Biochemist: The target is an AlpA family phage regulatory protein from Pseudomonadota.

Target sequence: MQQTESNFQNHSNTPERLILLDEVESITDFKSSYIYSKIQKGEFPQPVKIGTVSRWKFSEVQNWVHTKIKGDASGKHAEVRA

Starting binder: SAELEQEIRALRMLIRAAREAIDRWERNGPEDDDDREQFRWLRRVYPKWRRWLRRVERRLAAEEAAQ

Backbone model:
């Protein structure tokens, strides 16, 4: 049984969309100063530098946003009760 | 492409999560100022994410039509 985590080259090497600050602002509705403030506090995904330009992995930004939504909501248990 | 399909799935998850949280807030009201601020934020981003999803879906459809 193969234990290589789903052929690392094929799955992790699928081109990850790198997004610019403008796109991060559109997704989160945060201003750039606020985003960088959160980065300094370790509360937002760190950018990757491509040359002199900061970019973010789309999946990391979306995962952060999803966790923020679910973390607040799941603090009360999002069970199906009704 | 696989990239676009992954993006669509991620956006749909975000939209579903946001709708559920907004619905809960509207039913129960905010518990404190942080909760109120979070739901105000969700109401701002929810329509943006729906527009983004439509844009990505159109790009995927255009990509498939170009083959």
């Amino acid at each position: 049984m193969q234990q290589t985590e789903s052929n690392f080259q094929n799955h992790s090497n699928t081109p990850e969309r790198l997004i610019l600050l403008d796109e991060v602002e559109s997704i989160t509705d945060f201003k750039s100063s606020y985003i960088y403030s959160k980065i300094q506090k370790g509360e937002f995904p760190q950018p990757v530098k491509i040359g002199t330009v900061s970019r973010w992995k789309f999946s990391e930004v979306q995962n952060w946003v999803h966790t923020k939504i679910k973390g607040d909501a799941s603090g009360k248990h999002a069970e199906v009760r009704a | 492409s696989a990239e676009l399909e992954q993006e669509i799935r991620a956006l749909r998850m975000l939209i579903r999560a946001a709708r559920e949280a907004i619905d809960r807030w509207e039913r129960n009201g905010p518990e404190d100022d942080d909760d109120r601020e979070q739901f105000r934020w969700l109401r701002r981003v929810y329509p943006k994410w729906r527009r983004w999803l439509r844009r990505v879906e159109r790009r995927l459809a255009a990509e498939e039509a170009a083959q």

Structural biologist: The structures and binding changes are all computed predictions, not measurements.

Biochemist: Binder Arg44, in helix 2, forms a salt bridge with target Asp29. Does predicted binding get worse or better with p.Arg44Ala?

Structural biologist: Far worse. The variant cannot be confidently placed on the target. Alanine has no charge to pair with Asp29, which probably removes an anchor.

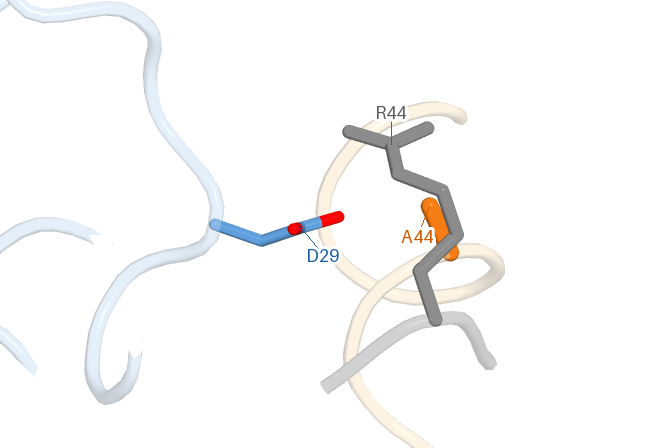
Substitution p.Arg44Ala near target Asp29, with the old side chain gray, the new one orange and the target blue. In every panel, a dashed line is a polar contact in that particular model; the text follows the consensus of the predictions, so the two can differ.

Biochemist: Next door, binder Val45 grazes target Ile27, Thr28 and Asp29. What would you anticipate from p.Val45Glu?

Structural biologist: A steep predicted decline. No reliable binding arrangement emerges, perhaps because glutamate brings a negative charge close to Asp29.

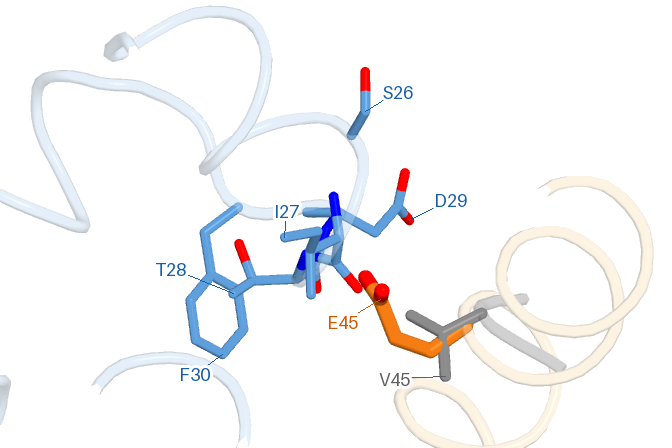
Substitution p.Val45Glu overlaid on the earlier pose, with target Ser26 through Phe30.

Biochemist: Binder Leu11, in helix 1, only brushes target Gln62. Is p.Leu11Val worse at binding than the starting design?

Structural biologist: No, it's predicted to be far better, and becomes the parent, the design that further substitutions build on. Val11 has no consistent target contact. Binder Lys48 gains a hydrogen bond to the target's Ser26 backbone, while binder Glu7 loses its packing against target Phe58. The smaller side chain may let the helices settle differently.

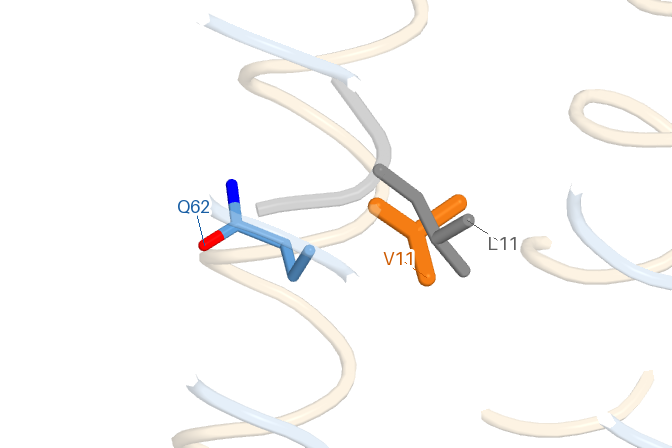
Substitution p.Leu11Val beside target Gln62.

Biochemist: Binder Gln38, in helix 2, hydrogen-bonds to the backbone and side chain of target Lys68. Does p.Gln38His bind more tightly than the parent?

Structural biologist: No, about as tightly in the model, so glutamine stays. Histidine rests against target Lys68 and Asp72, which may offset the lost hydrogen bonds.

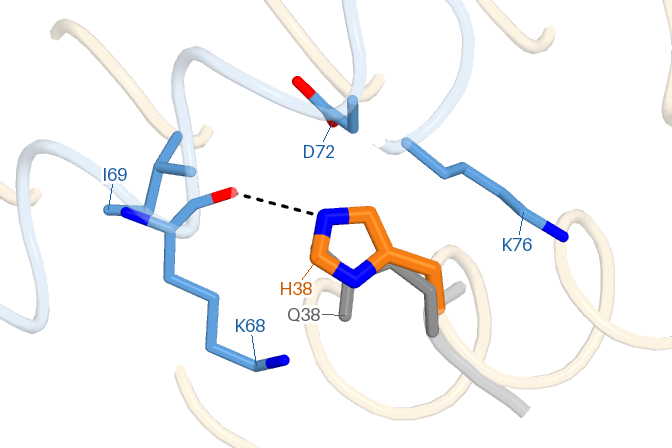
Substitution p.Gln38His with target Lys68, Ile69 and Asp72.

Biochemist: Binder Glu3, early in helix 1, lies against target Pro15. Does binding get worse or better with p.Glu3Asp?

Structural biologist: Neither, by prediction. The shorter aspartate makes no lasting target contact, suggesting that touching Pro15 contributes little.

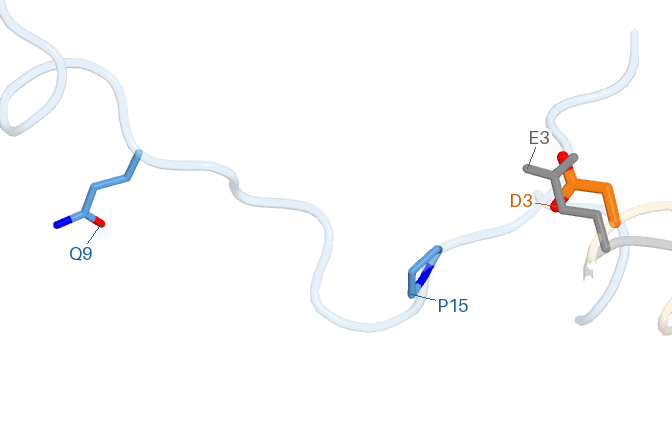
Substitution p.Glu3Asp with target Gln9 and Pro15.

Biochemist: Binder Ala10, in helix 1, sits against target Phe58 and Gln62. What do you expect from p.Ala10Ser?

Structural biologist: Essentially no predicted change. Serine's hydroxyl hydrogen-bonds to Gln62 in place of that packing, apparently an even trade.

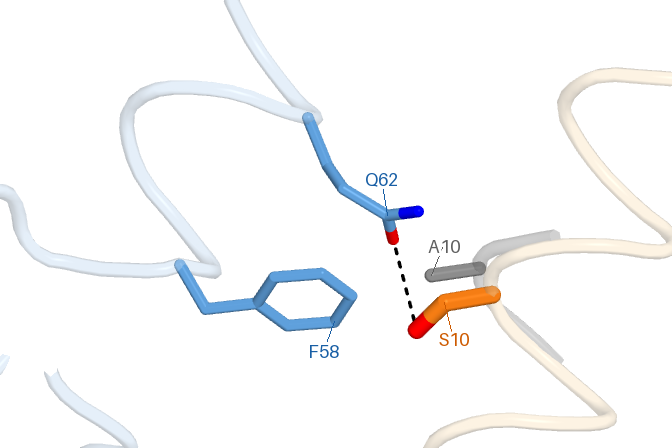
Substitution p.Ala10Ser beside target Phe58 and Gln62.

Biochemist: Returning to binder Gln38 and its hydrogen bonds with target Lys68, is p.Gln38Met worse than the parent?

Structural biologist: No, their computed binding is comparable. Flexible methionine lies along target Lys68, Ile69 and Asp72, plausibly making up in packing what it loses in hydrogen bonding.

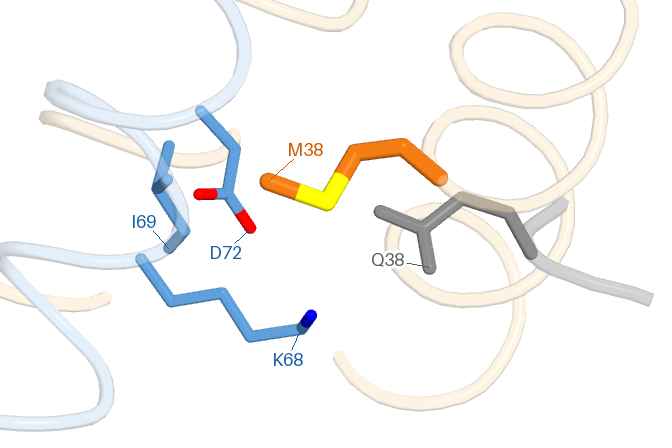
Substitution p.Gln38Met with target Lys68, Ile69 and Asp72.

Biochemist: Binder Lys48, in helix 2, pairs with target Asp29 and hydrogen-bonds to the target's Ser26 backbone. Does p.Lys48Asn bind more tightly?

Structural biologist: No, less tightly, the prediction says. Asparagine keeps no steady hold on the target, probably because it lacks lysine's reach and positive charge.

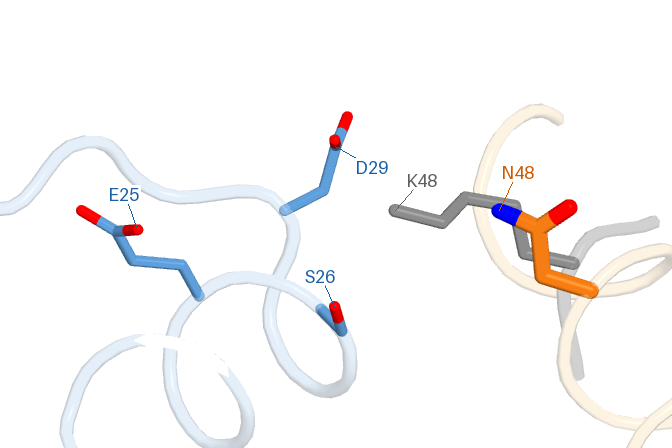
Substitution p.Lys48Asn with target Glu25, Ser26 and Asp29.

Biochemist: Is binding worse or better with p.Gln38Phe, which replaces the binder glutamine bonded to target Lys68?

Structural biologist: Worse, as modelled. Phenylalanine meets target Ile69 and Asp72, but binder Trp41 loses its packing against Lys68, and binder Asp32 its salt bridge to target Lys76. Since histidine and methionine are tolerated, the larger rigid ring seems a likelier cause than the missing hydrogen bonds.

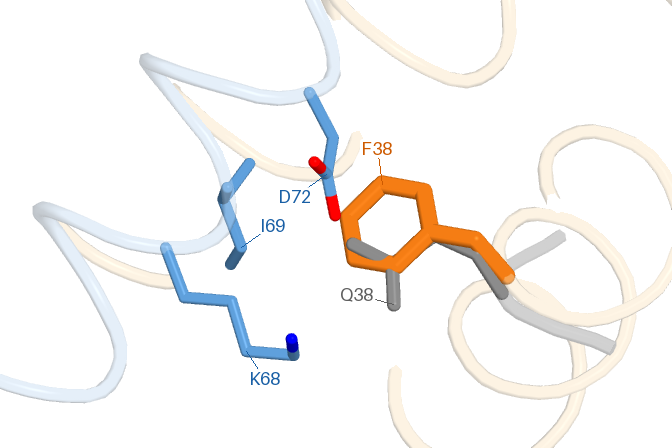
Substitution p.Gln38Phe with target Lys68, Ile69 and Asp72.

Biochemist: Binder Arg44 still pairs with target Asp29 in the parent. What would you anticipate from p.Arg44Asn?

Structural biologist: A predicted decline. Asparagine only skims Asp29. Binder Val45 now packs against that aspartate, but binder Lys48 loses its bond to target Ser26, and binder Glu3 leaves target Pro15. Both neutral replacements fare poorly, pointing to a need for the salt bridge.

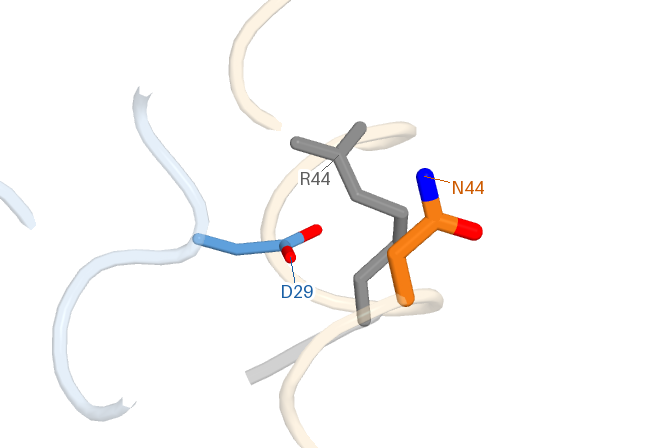
Substitution p.Arg44Asn near target Asp29.

Biochemist: Binder Ala17, in helix 1, nestles against target Ile69. Is p.Ala17Gly worse than the parent?

Structural biologist: Yes, far worse in the prediction. Glycine hardly reaches Ile69. Binder Asp32 loses its salt bridge to target Lys76, and binder Gln38 its bond to the target's Lys68 side chain. Removing the methyl group probably costs both hydrophobic packing and helix stability.

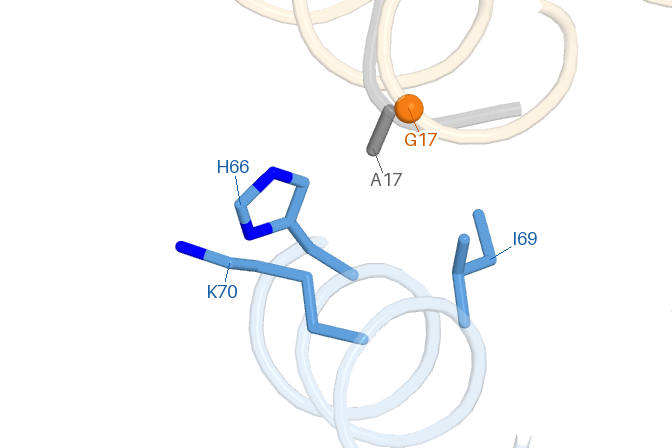
Substitution p.Ala17Gly with target His66, Ile69 and Lys70.

Biochemist: Binder Leu42 meets target Ile69 from helix 2. Does p.Leu42Met bind more tightly?

Structural biologist: No, it's expected to bind less tightly. Methionine still touches Ile69, though branched leucine may fit better. Elsewhere, binder Asp32 loses its pairing with target Lys76, and binder Glu7 approaches the similarly negative target Glu23.

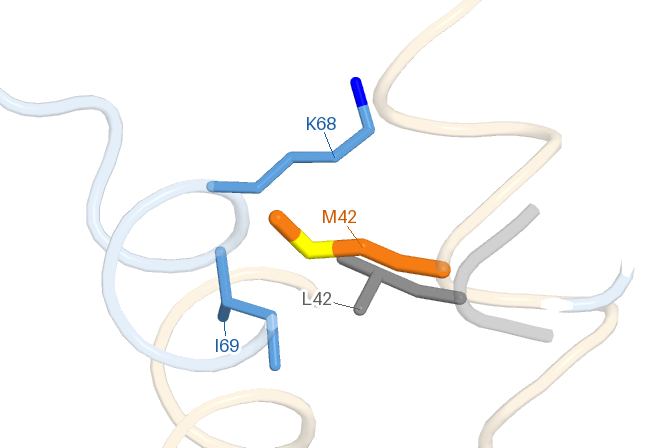
Substitution p.Leu42Met beside target Lys68 and Ile69.

Biochemist: Binder Trp25, in helix 1, has no persistent target contact. Does binding get worse or better with p.Trp25Tyr?

Structural biologist: Better, by prediction, so this becomes the parent, retaining p.Leu11Val. Tyrosine makes no persistent contact either, and binder Glu3 stops packing against target Pro15. The contacts don't explain the gain.

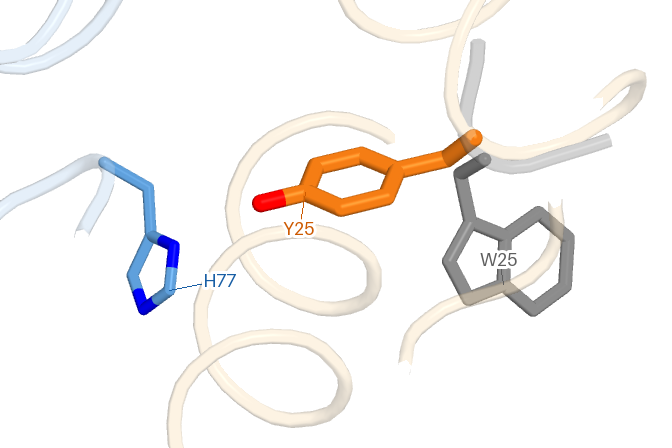
Substitution p.Trp25Tyr with target His77.

Biochemist: In this parent, binder Glu3 just grazes target Arg17. What do you expect from p.Glu3Asp now?

Structural biologist: Essentially no computed change. Aspartate again finds no regular partner, consistent with a peripheral position.

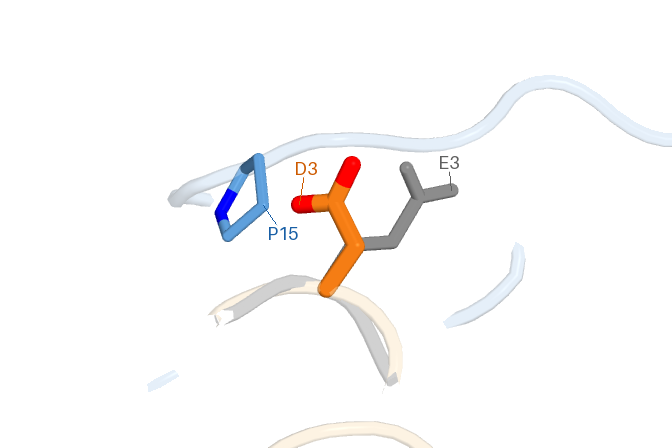
Substitution p.Glu3Asp with target Pro15, the old binder overlaid on the new pose.

Biochemist: Binder Glu7, in helix 1, lightly touches target Arg17 and Phe58. Is p.Glu7Asp worse than the parent?

Structural biologist: Yes, predicted binding is far worse. Aspartate forms a salt bridge with Arg17, but binder Ala10 loses its packing against Phe58, and binder Trp52 against target Ile27 and Phe58. Pairing through a shorter side chain may pull the binder off that hydrophobic patch, costing more than the bridge provides.

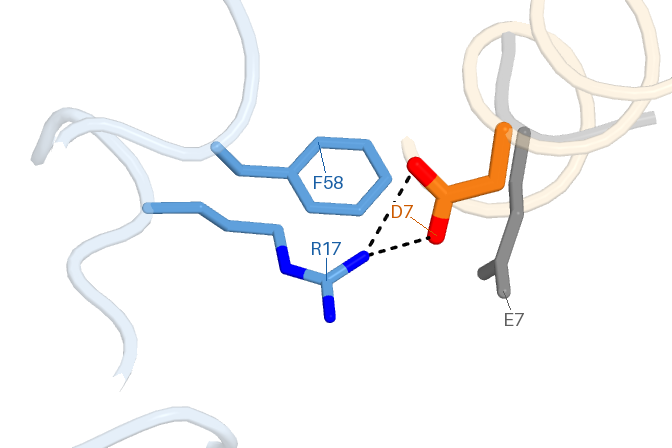
Substitution p.Glu7Asp with target Arg17 and Phe58, the old binder overlaid on the new pose.

Biochemist: Binder Gln38 still hydrogen-bonds to target Lys68. Does p.Gln38His tighten binding in this parent?

Structural biologist: No, modelled binding is about the same. In this trial histidine bonds to the backbones of target Lys68 and Ile69 and leans on Ile69, apparently an adequate stand-in for glutamine.

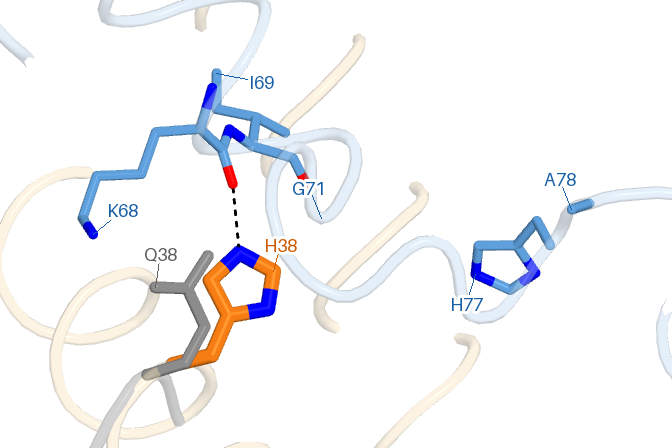
Substitution p.Gln38His with target Lys68, Ile69 and Gly71.

Biochemist: What would you anticipate from p.Val45Ser, where the binder's valine brushes target Ile27, Thr28 and Asp29?

Structural biologist: A predicted decline. Serine grazes only Thr28 and Asp29, and binder Gln38 loses its bond to the target's Lys68 side chain. New contacts from binder Glu7, Ala10 and Leu14 to target Phe58, Gln62 and Ile69, respectively, don't compensate. With glutamate also unfavorable, this position seems to prefer a nonpolar residue.

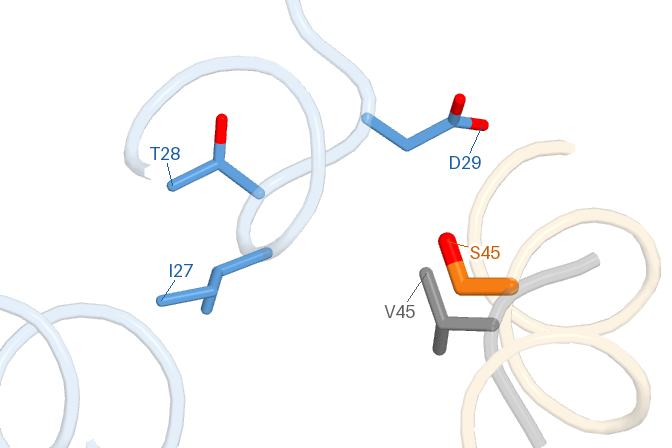
Substitution p.Val45Ser with target Ile27, Thr28 and Asp29.

Biochemist: Binder Met13, in helix 1, rests against target His66. Does p.Met13Phe bind more tightly than the parent?

Structural biologist: No, about as tightly by prediction, so methionine stays. Phenylalanine keeps His66 and reaches target Asn7, while the binder shifts and its Ala10 meets target Phe8. These extra contacts seem to add little.

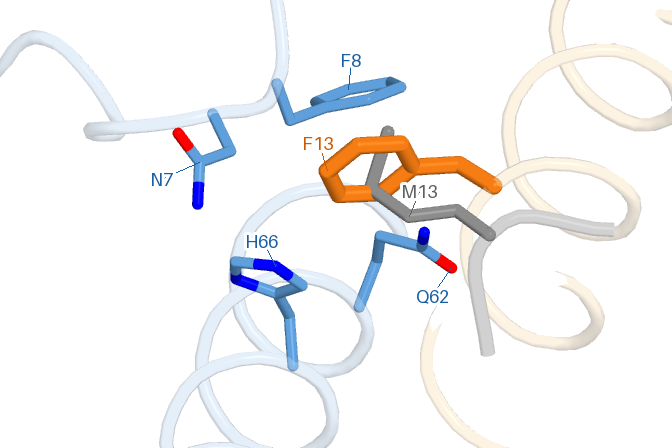
Substitution p.Met13Phe with target Asn7, Phe8, Gln62 and His66.

Biochemist: Which design comes out best overall?

Structural biologist: The one carrying p.Leu11Val and p.Trp25Tyr. It has a confidently modelled interface and is predicted to bind far better than the start.

Final binder: SAELEQEIRAVRMLIRAAREAIDRYERNGPEDDDDREQFRWLRRVYPKWRRWLRRVERRLAAEEAAQ

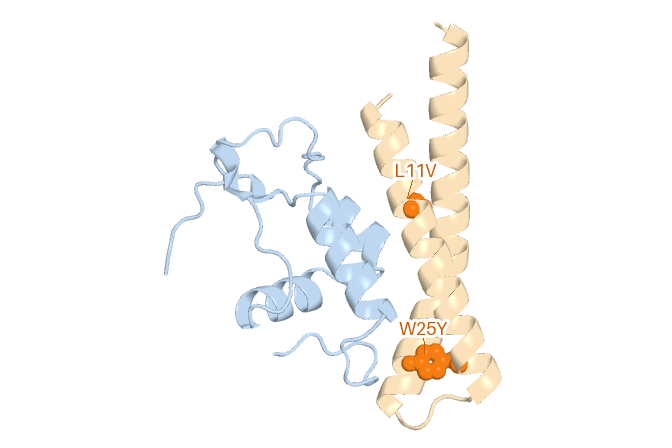
The final complex, with the target pale blue, the binder pale orange and the side chains from p.Leu11Val and p.Trp25Tyr as orange spheres.

Biochemist: So what does this target want from a binder?

Structural biologist: The predictions favor a hydrophobic face edged with charge pairs. On binder helix 1, Ala10, Met13, Leu14 and Ala17 cover target Phe58, Gln62, Val65, His66 and Ile69. On helix 2, Trp41, Leu42, Trp49 and Trp52 cover target Ile27, Phe30, Phe58, Val65 and Ile69. Binder Trp41 and Trp49 also hydrogen-bond to the target backbone, and binder Glu20 pairs with target Lys70, though no trial tests those three.

Long, positive side chains are favored at binder positions 44 and 48, facing target Asp29, along with alanine at 17, leucine at 42 and valine at 45. Valine at 11 and tyrosine at 25 appear to help indirectly. Binder positions 3, 10, 13 and 38 tolerate some change without benefit.

The predictions argue against glycine at 17, phenylalanine at 38, methionine at 42, polar residues at 45 and neutralizing 44 or 48. They also disfavor aspartate at 7, where a new salt bridge comes with lost hydrophobic packing.